The starting design is a helical minibinder of 89 residues, modelled against a 4Fe-4S ferredoxin-type domain-containing protein from Eubacteriales.

Target sequence: MQDYIFATITGQVVFDYERCRQCEGKPCVASCPAGVLKLEGDVPVLAMDAEQVRKGKCTECLACELECHFQGAGGLKIELPIPGLDALMGVK

Starting binder sequence: SKDFVEFLKKKLEETISRIPEHPIEDIEGLIIKQLLSLLKILEFSEEEDKKEIKSLIKTFARNVRKIVSKRGSKKIEKIIEYVLDILNN

Predicted structure:
């Protein structure tokens, strides 16, 4: 279930808050080099104006998703359009 | 910026150290997404950073290839070949 979404330069970051509430460390917050995330209670939210993030404050580096996967509960996913990916991976 | 380039270097080194700790099936999609997102990062980076970022991407791709060749992921190997071909032109 997608409870919170914000746009980035080419894609979006999507949160499943049910999973995020189960996450103890919230490693996504500390992982971001631009500090675009903060905790609001038990879930992550934007720490700054969404327009700043959409315009490039988030570099789409994937640090937050990777930390969420490795150290968290997996509630954060980044959706990026990657040109040519389907053809490269052999999508039938 | 120089701070972002240093962050990226440290992040990629950390990611490499984590790959052996997980079944390849669990991380394959994330590795592929990371490889392709790095091409976007390079495209949108400032001109003065492009040479170093390109070098970091090549290093990451080669290190991933070393680990993955032992564990067998054709998808990751195909993506690595694609990325390195673009960067080595």
């Amino acid at each position: 279930m997608q409870d919170y979404i914000f746009a980035t330069i080419t894609g979006q970051v999507v949160f499943d808050y049910e999973r995020c509430r189960q996450c103890e460390g919230k490693p996504c917050v500390a992982s971001c080099p631009a500090g675009v995330l903060k905790l609001e209670g038990d879930v992550p939210v934007l720490a700054m104006d969404a327009e700043q993030v959409r315009k490039g404050k988030c570099t789409e580096c994937l640090a937050c998703e990777l930390e969420c996967h490795f150290q968290g509960a997996g509630g954060l996913k980044i959706e990026l359009p990657i040109p040519g990916l389907d053809a490269l991976m052999g999508v039938k | 910026s120089k701070d972002f380039v240093e962050f990226l270097k440290k992040k990629l080194e950390e990611t490499i150290s984590r790959i052996p700790e997980h079944p390849i099936e669990d991380i394959e999609g994330l590795i592929i997404k990371q490889l392709l997102s790095l091409l976007k990062i390079l495209e949108f980076s400032e001109e003065e950073d492009k040479k170093e970022i390109k070098s970091l991407i090549k290093t990451f791709a080669r290190n991933v290839r070393k680990i993955v060749s032992k564990r067998g992921s054709k998808k990751i190997e195909k993506i690595i070949e694609y990325v390195l071909d673009i960067l080595n032109n």

The binder's first two helices do most of the touching. On helix 1, Phe7 rests against target Pro33 and Cys61, Lys11 hydrogen-bonds to that cysteine's backbone, and Arg18 pairs with target Glu67. On helix 2, Lys33, Gln34 and Ser37 gather around target Leu62, while helix 4 lies against target Leu88 and Met89. Plausible as they may look, the structures and binding effects here are computed predictions, never measurements. Each variant carries mutations in the binder and is compared with the baseline, the best design up to that point.

R18Y is predicted to be neutral. The arginine's salt bridge to target Glu67 becomes a hydrogen bond, and the tyrosine keeps the contact with target Phe70 while reaching Gln71. This looks like an even trade, and the baseline stays.

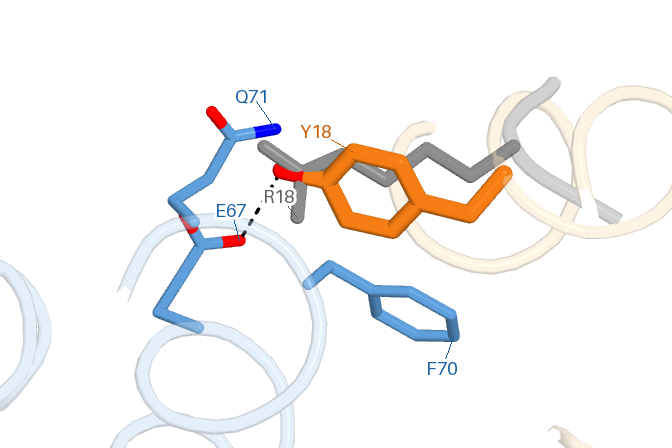
R18Y beside target Glu67, Phe70 and Gln71, with the old side chain in gray, the new one in orange and target residues in blue. Only one of the repeated predictions is pictured each time, with dashes for its possible hydrogen bonds; the description keeps to bonds found in a majority of the models.

D26T makes no real difference to the prediction and is not kept. Aspartate and threonine alike only graze target His69. Binder Lys11 loses its hydrogen bond and Lys78 its contact with target Leu88, apparently at little cost.

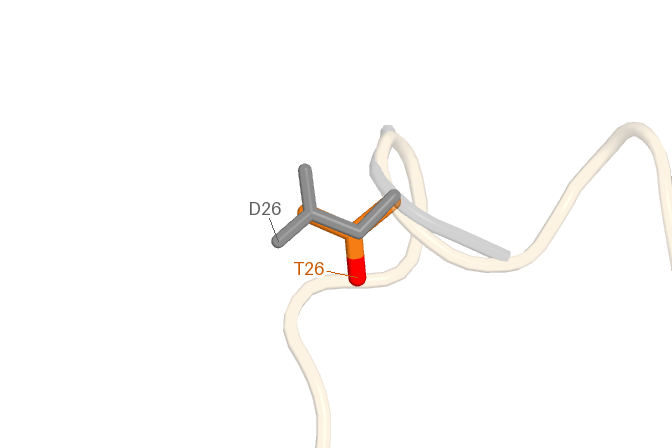
D26T, with no target residue near enough to be drawn.

F7D+K11Q+F44L is predicted to be severely damaging. It removes the aromatic rings that cover target Pro33 and Cys61 at one site and Ile9 and Thr10 at another, and replaces the lysine beside target Ala63. No reliable placement of the binder emerges, and the blame cannot be divided.

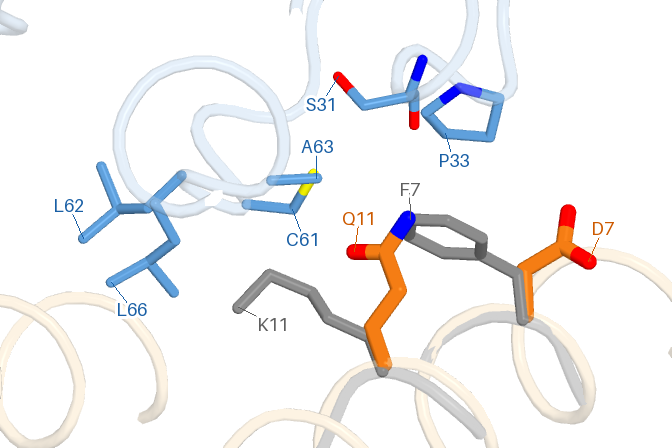
K11Q and F7D, overlaid on the earlier pose, with target Pro33, Cys61, Ala63 and Leu66.

K11N+Q34W comes out far behind in the prediction, with no trustworthy complex. Both original side chains hydrogen-bond to the backbone of target Cys61. Asparagine may be too short to reach it, and tryptophan too bulky beside target Leu62.

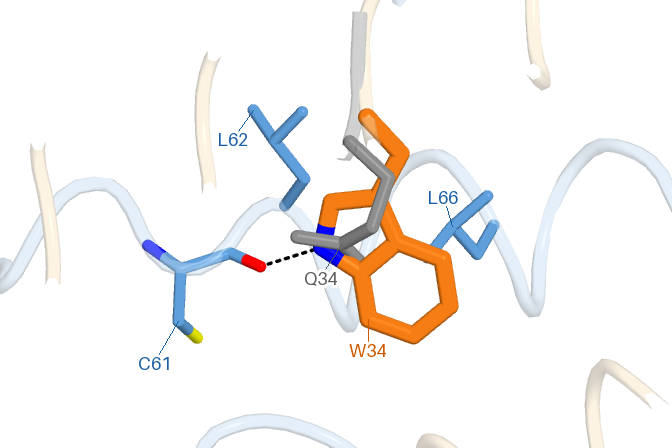
Q34W with target Cys61, Leu62 and Leu66.

S37K is much less likely to bind, by the model, which cannot settle on a pose. The small serine sits against target Leu62, and I suspect that this partly greasy site cannot accommodate a long, charged side chain.

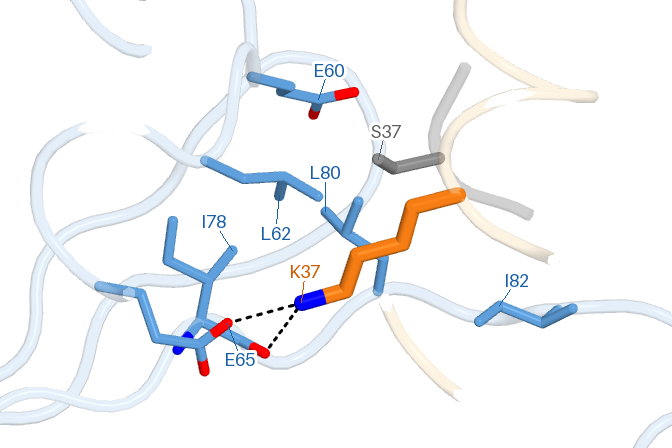
S37K with target Glu60, Leu62, Glu65 and Leu80.

F7M is predicted to be strongly deleterious, and leaves the docking uncertain. Methionine is hydrophobic too, so greasiness alone seems insufficient. Target Pro33 and Cys61 probably suit the flat, rigid face of a ring.

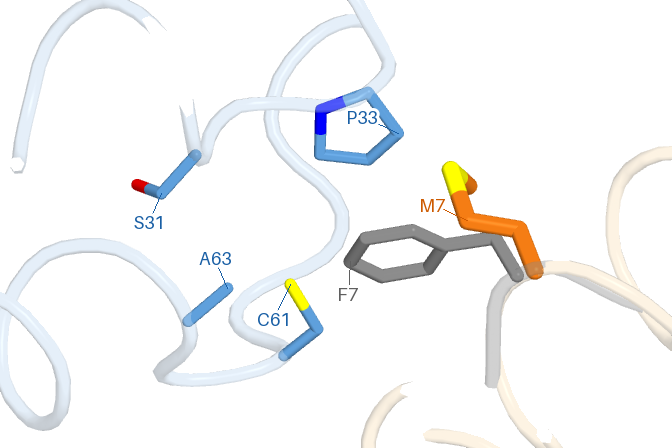
F7M, superposed on the earlier pose, with target Ser31, Pro33, Cys61 and Ala63.

With K11V+K33V, predicted binding falls sharply and no dependable pose remains. Binder Lys33 normally lies along target Leu62, forms a salt bridge with Glu65 and hydrogen-bonds to the backbone of Ile78. Valine has neither the reach nor the polarity for that, though the loss of binder Lys11 may matter too.

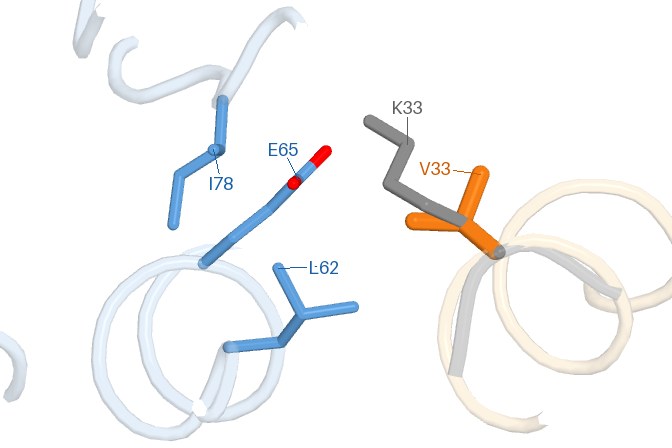
K33V, placed on the earlier pose, with target Leu62, Glu65 and Ile78.

R18M+I41L also lands far behind in the prediction, without a credible binding mode. Methionine cannot offer target Glu67 the polar partner that arginine or tyrosine does, and leucine changes the shape presented to target Cys61. Either could be responsible.

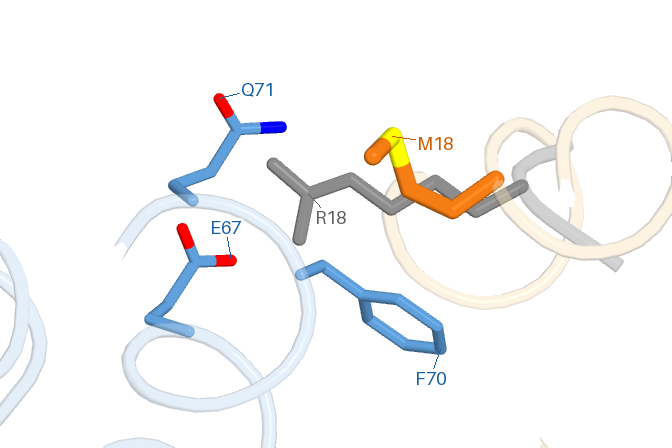
R18M with target Glu67, Phe70 and Gln71.

I41S+K75V is predicted to be very damaging. The serine touches target Thr59 instead of Cys61, and the valine scarcely reaches target Met89. Binder Phe7 and Lys11 also let go of Cys61, and Arg18 loses its salt bridge, suggesting that helix 1 has loosened.

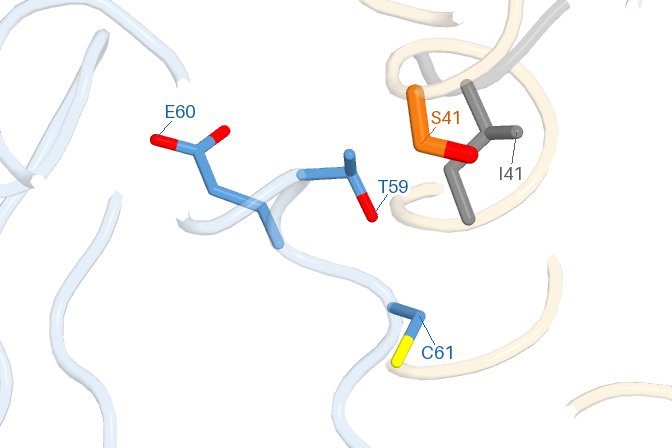
I41S with target Thr59, Glu60 and Cys61.

H22K is tolerated in the prediction but brings no gain, so the histidine stays. Either residue leans on target Phe70 from a binder loop, with lysine's hydrocarbon stem presumably standing in for the ring.

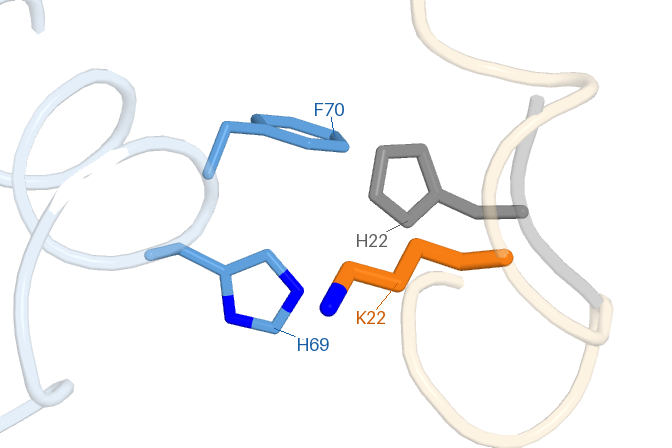
H22K with target His69 and Phe70.

K33D+I79V is far less likely to bind, by the model. Aspartate puts a negative charge next to target Glu65, where lysine made a salt bridge, and gives up target Leu62 and Ile78. The valine keeps target Met89 but loses Leu88. Charge reversal is the obvious suspect, although it is not tested alone.

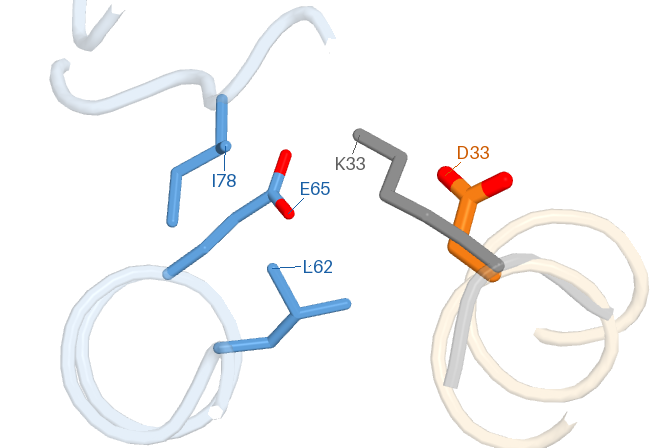
K33D with target Leu62, Glu65 and Ile78.

I27L+K40E comes out behind in the prediction. Leucine meets target Phe70 as isoleucine does. Glutamate preserves the hydrogen bond to target Thr10, but loses the one to the Pro81 backbone and sits near Glu60, so repulsion may contribute.

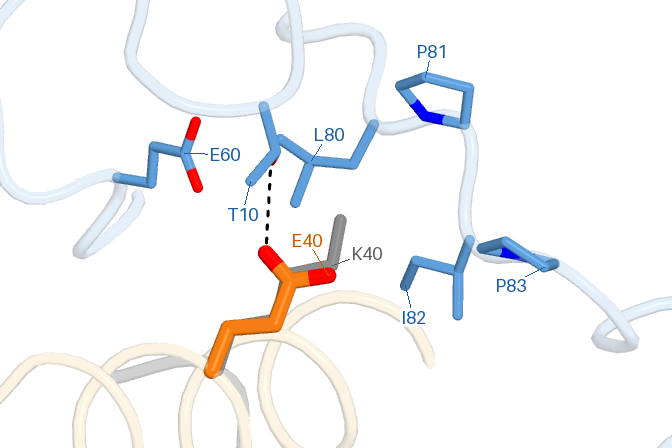
K40E with target Thr10, Glu60 and Pro81.

For Q34M+S37T, the predicted effect is highly deleterious. Both new residues still touch target Leu62, with methionine adding Leu66 and threonine Leu80. However, methionine cannot make glutamine's hydrogen bond to the target Cys61 backbone, and binder Lys11 shifts from Cys61 and Ala63 toward Leu66 and Glu67. Extra packing does not seem to compensate for disturbing this region.

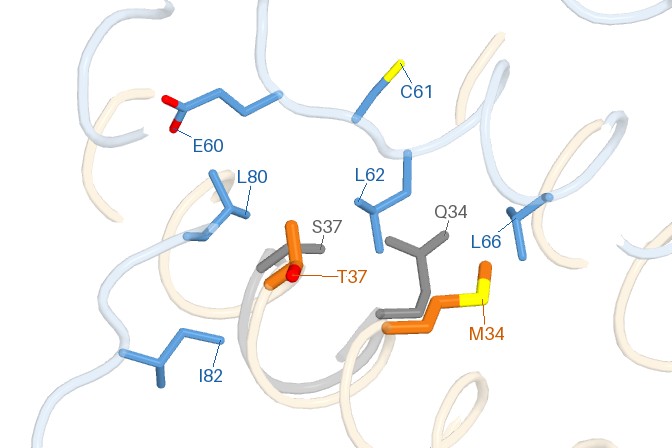
S37T and Q34M with target Cys61, Leu62, Leu66 and Leu80.

F7V is predicted to do heavy damage, and yields no convincing complex. Valine is probably too short to span target Pro33 and Cys61, and like methionine it lacks a ring.

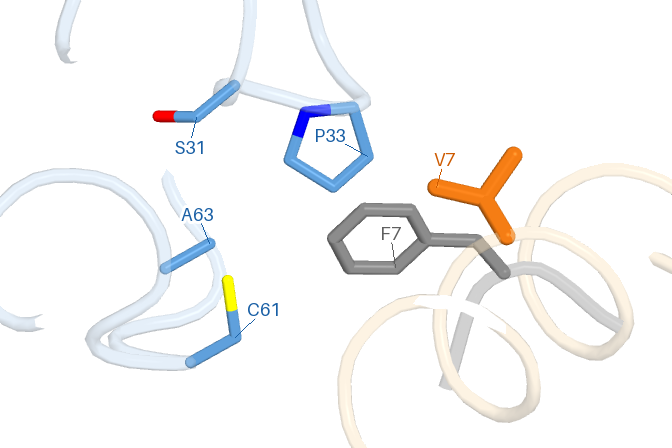
F7V with target Ser31, Pro33, Cys61 and Ala63.

K11H is predicted to be advantageous and becomes the baseline. Histidine keeps the contact with target Ala63 and adds Leu66, though lysine's hydrogen bond to the Cys61 backbone is gone. A compact ring may fit this hydrophobic patch better than a flexible, charged chain. The earlier substitutions here all came with other mutations, so they say little about the position itself.

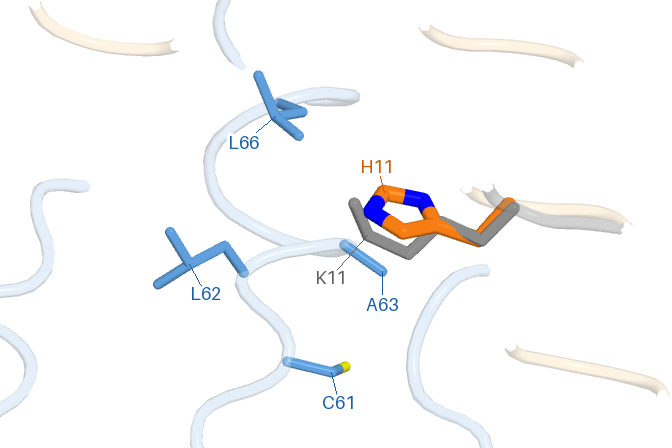
K11H with target Cys61, Leu62, Ala63 and Leu66.

L36F+K40N comes out ahead in the prediction, and both mutations join His11 in the baseline. In the K11H design, binder Leu36 touches only target Ile82, whereas phenylalanine also covers Leu85. Asparagine gives up lysine's hydrogen bonds to target Thr10 and the Pro81 backbone, and only brushes Thr10 and Glu60. Elsewhere, binder His11 gains a hydrogen bond to the target Cys61 backbone, and Lys78 meets target Met89. Better hydrophobic cover is a reasonable explanation, but neither mutation is isolated.

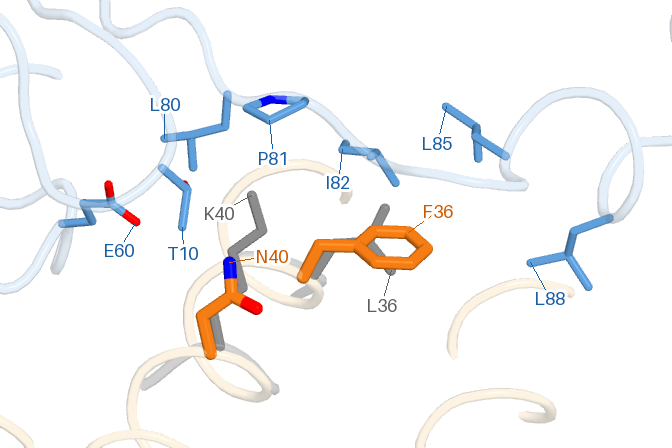
L36F and K40N with target Thr10, Glu60, Pro81, Ile82 and Leu85.

I41K+Y82M is less likely to bind, by the model. Lysine abandons target Cys61 and hardly reaches Thr59, while methionine keeps little of the tyrosine's contact with target Leu88. Binder Phe44 also comes away from target Ile9 and Thr10. Binder Phe36 picks up Leu88, apparently not enough to offset these losses.

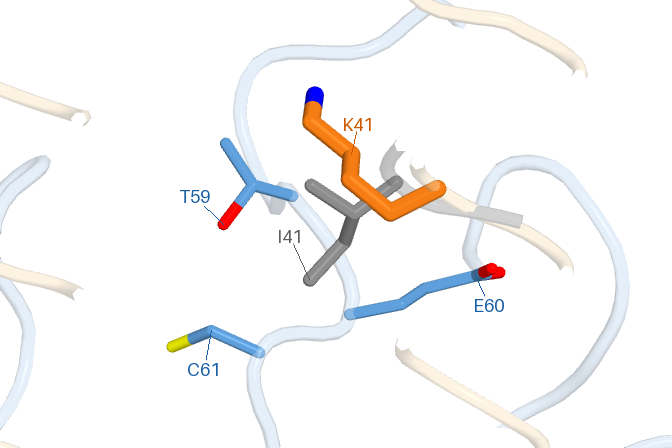
I41K with target Thr59, Glu60 and Cys61.

F7Y is predicted to be deleterious. The ring stays on target Pro33 and Ala63, and the tyrosine hydrogen-bonds to the Ser31 backbone, but contact with Cys61 is lost. Satisfying the hydroxyl may pull the ring off its seat, so even this close relative seems a poorer fit than phenylalanine.

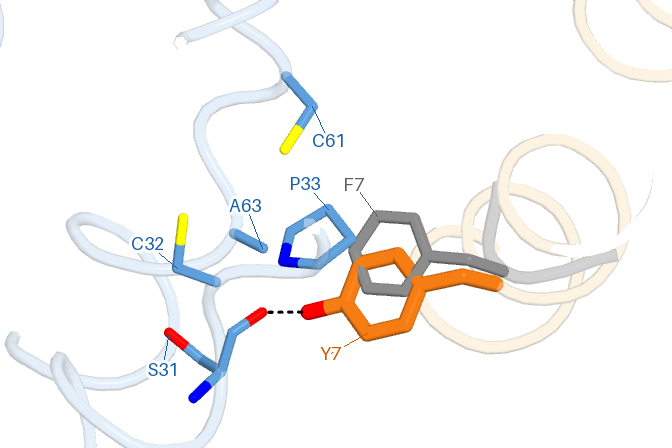
F7Y with target Ser31, Pro33, Cys61 and Ala63.

E14T+R18Y+D26E is predicted to be beneficial, and all three mutations are kept. Threonine removes a negative charge from beside target Glu67. Tyrosine trades the salt bridge to Glu67 for packing on target Leu66 and a hydrogen bond to Gln71, while staying on Phe70. Glutamate, longer than aspartate, now hydrogen-bonds to target His69. Binder Thr15 also meets target Leu66, while Ile79 slips off target Leu88. R18Y alone was neutral in the starting design, so the gain may come from its partners, the combination or the changed background.

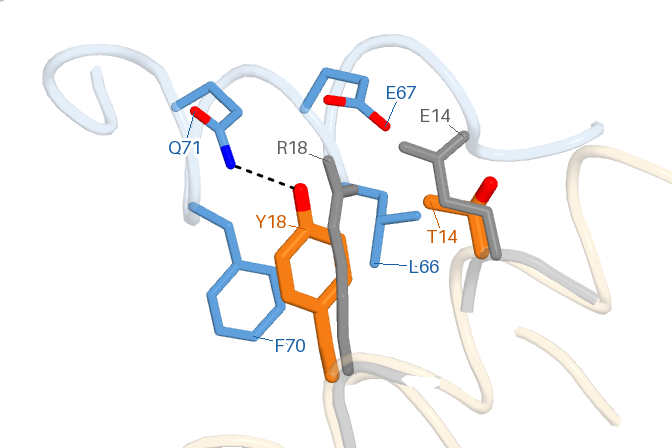
R18Y and E14T with target Leu66, Glu67, Phe70 and Gln71.

The best design overall is therefore K11H+E14T+R18Y+D26E+L36F+K40N. It comes out far ahead of the start in the prediction, with a confidently modelled interface.

Final binder sequence: SKDFVEFLKKHLETTISYIPEHPIEEIEGLIIKQLFSLLNILEFSEEEDKKEIKSLIKTFARNVRKIVSKRGSKKIEKIIEYVLDILNN

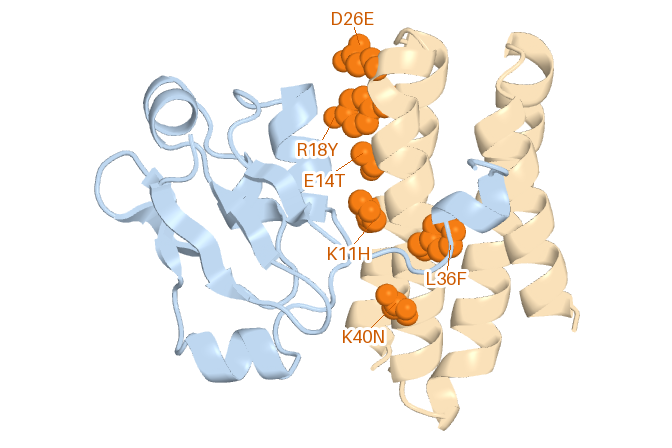
The final complex, with the target in pale blue, the binder in pale orange and side chains that differ from the start as orange spheres.

The predictions favor a binder that fits closely around target Cys61 and Leu62. The firmest preferences, from single mutations, are phenylalanine at binder position 7 over methionine, valine or tyrosine, histidine over lysine at 11, and a small serine over lysine at 37. Combined mutations suggest, less directly, keeping binder Lys33 opposite target Glu65, Gln34 to bond with the Cys61 backbone, and Ile41 to pack on that cysteine.

Around this core, the favored design places aromatic rings on the target's hydrophobic patches: binder Tyr18 on Leu66 and Phe70, Phe36 on Ile82 and Leu85, Phe44 on Ile9 and Thr10, and Tyr82 on Leu88. Binder positions 22 and 26 appear more forgiving, though glutamate at 26 can reach target His69. The predictions argue for avoiding acidic side chains at binder positions 14, 33 and 40, which face target glutamates, and for not buying new contacts at the expense of the fit around target Cys61.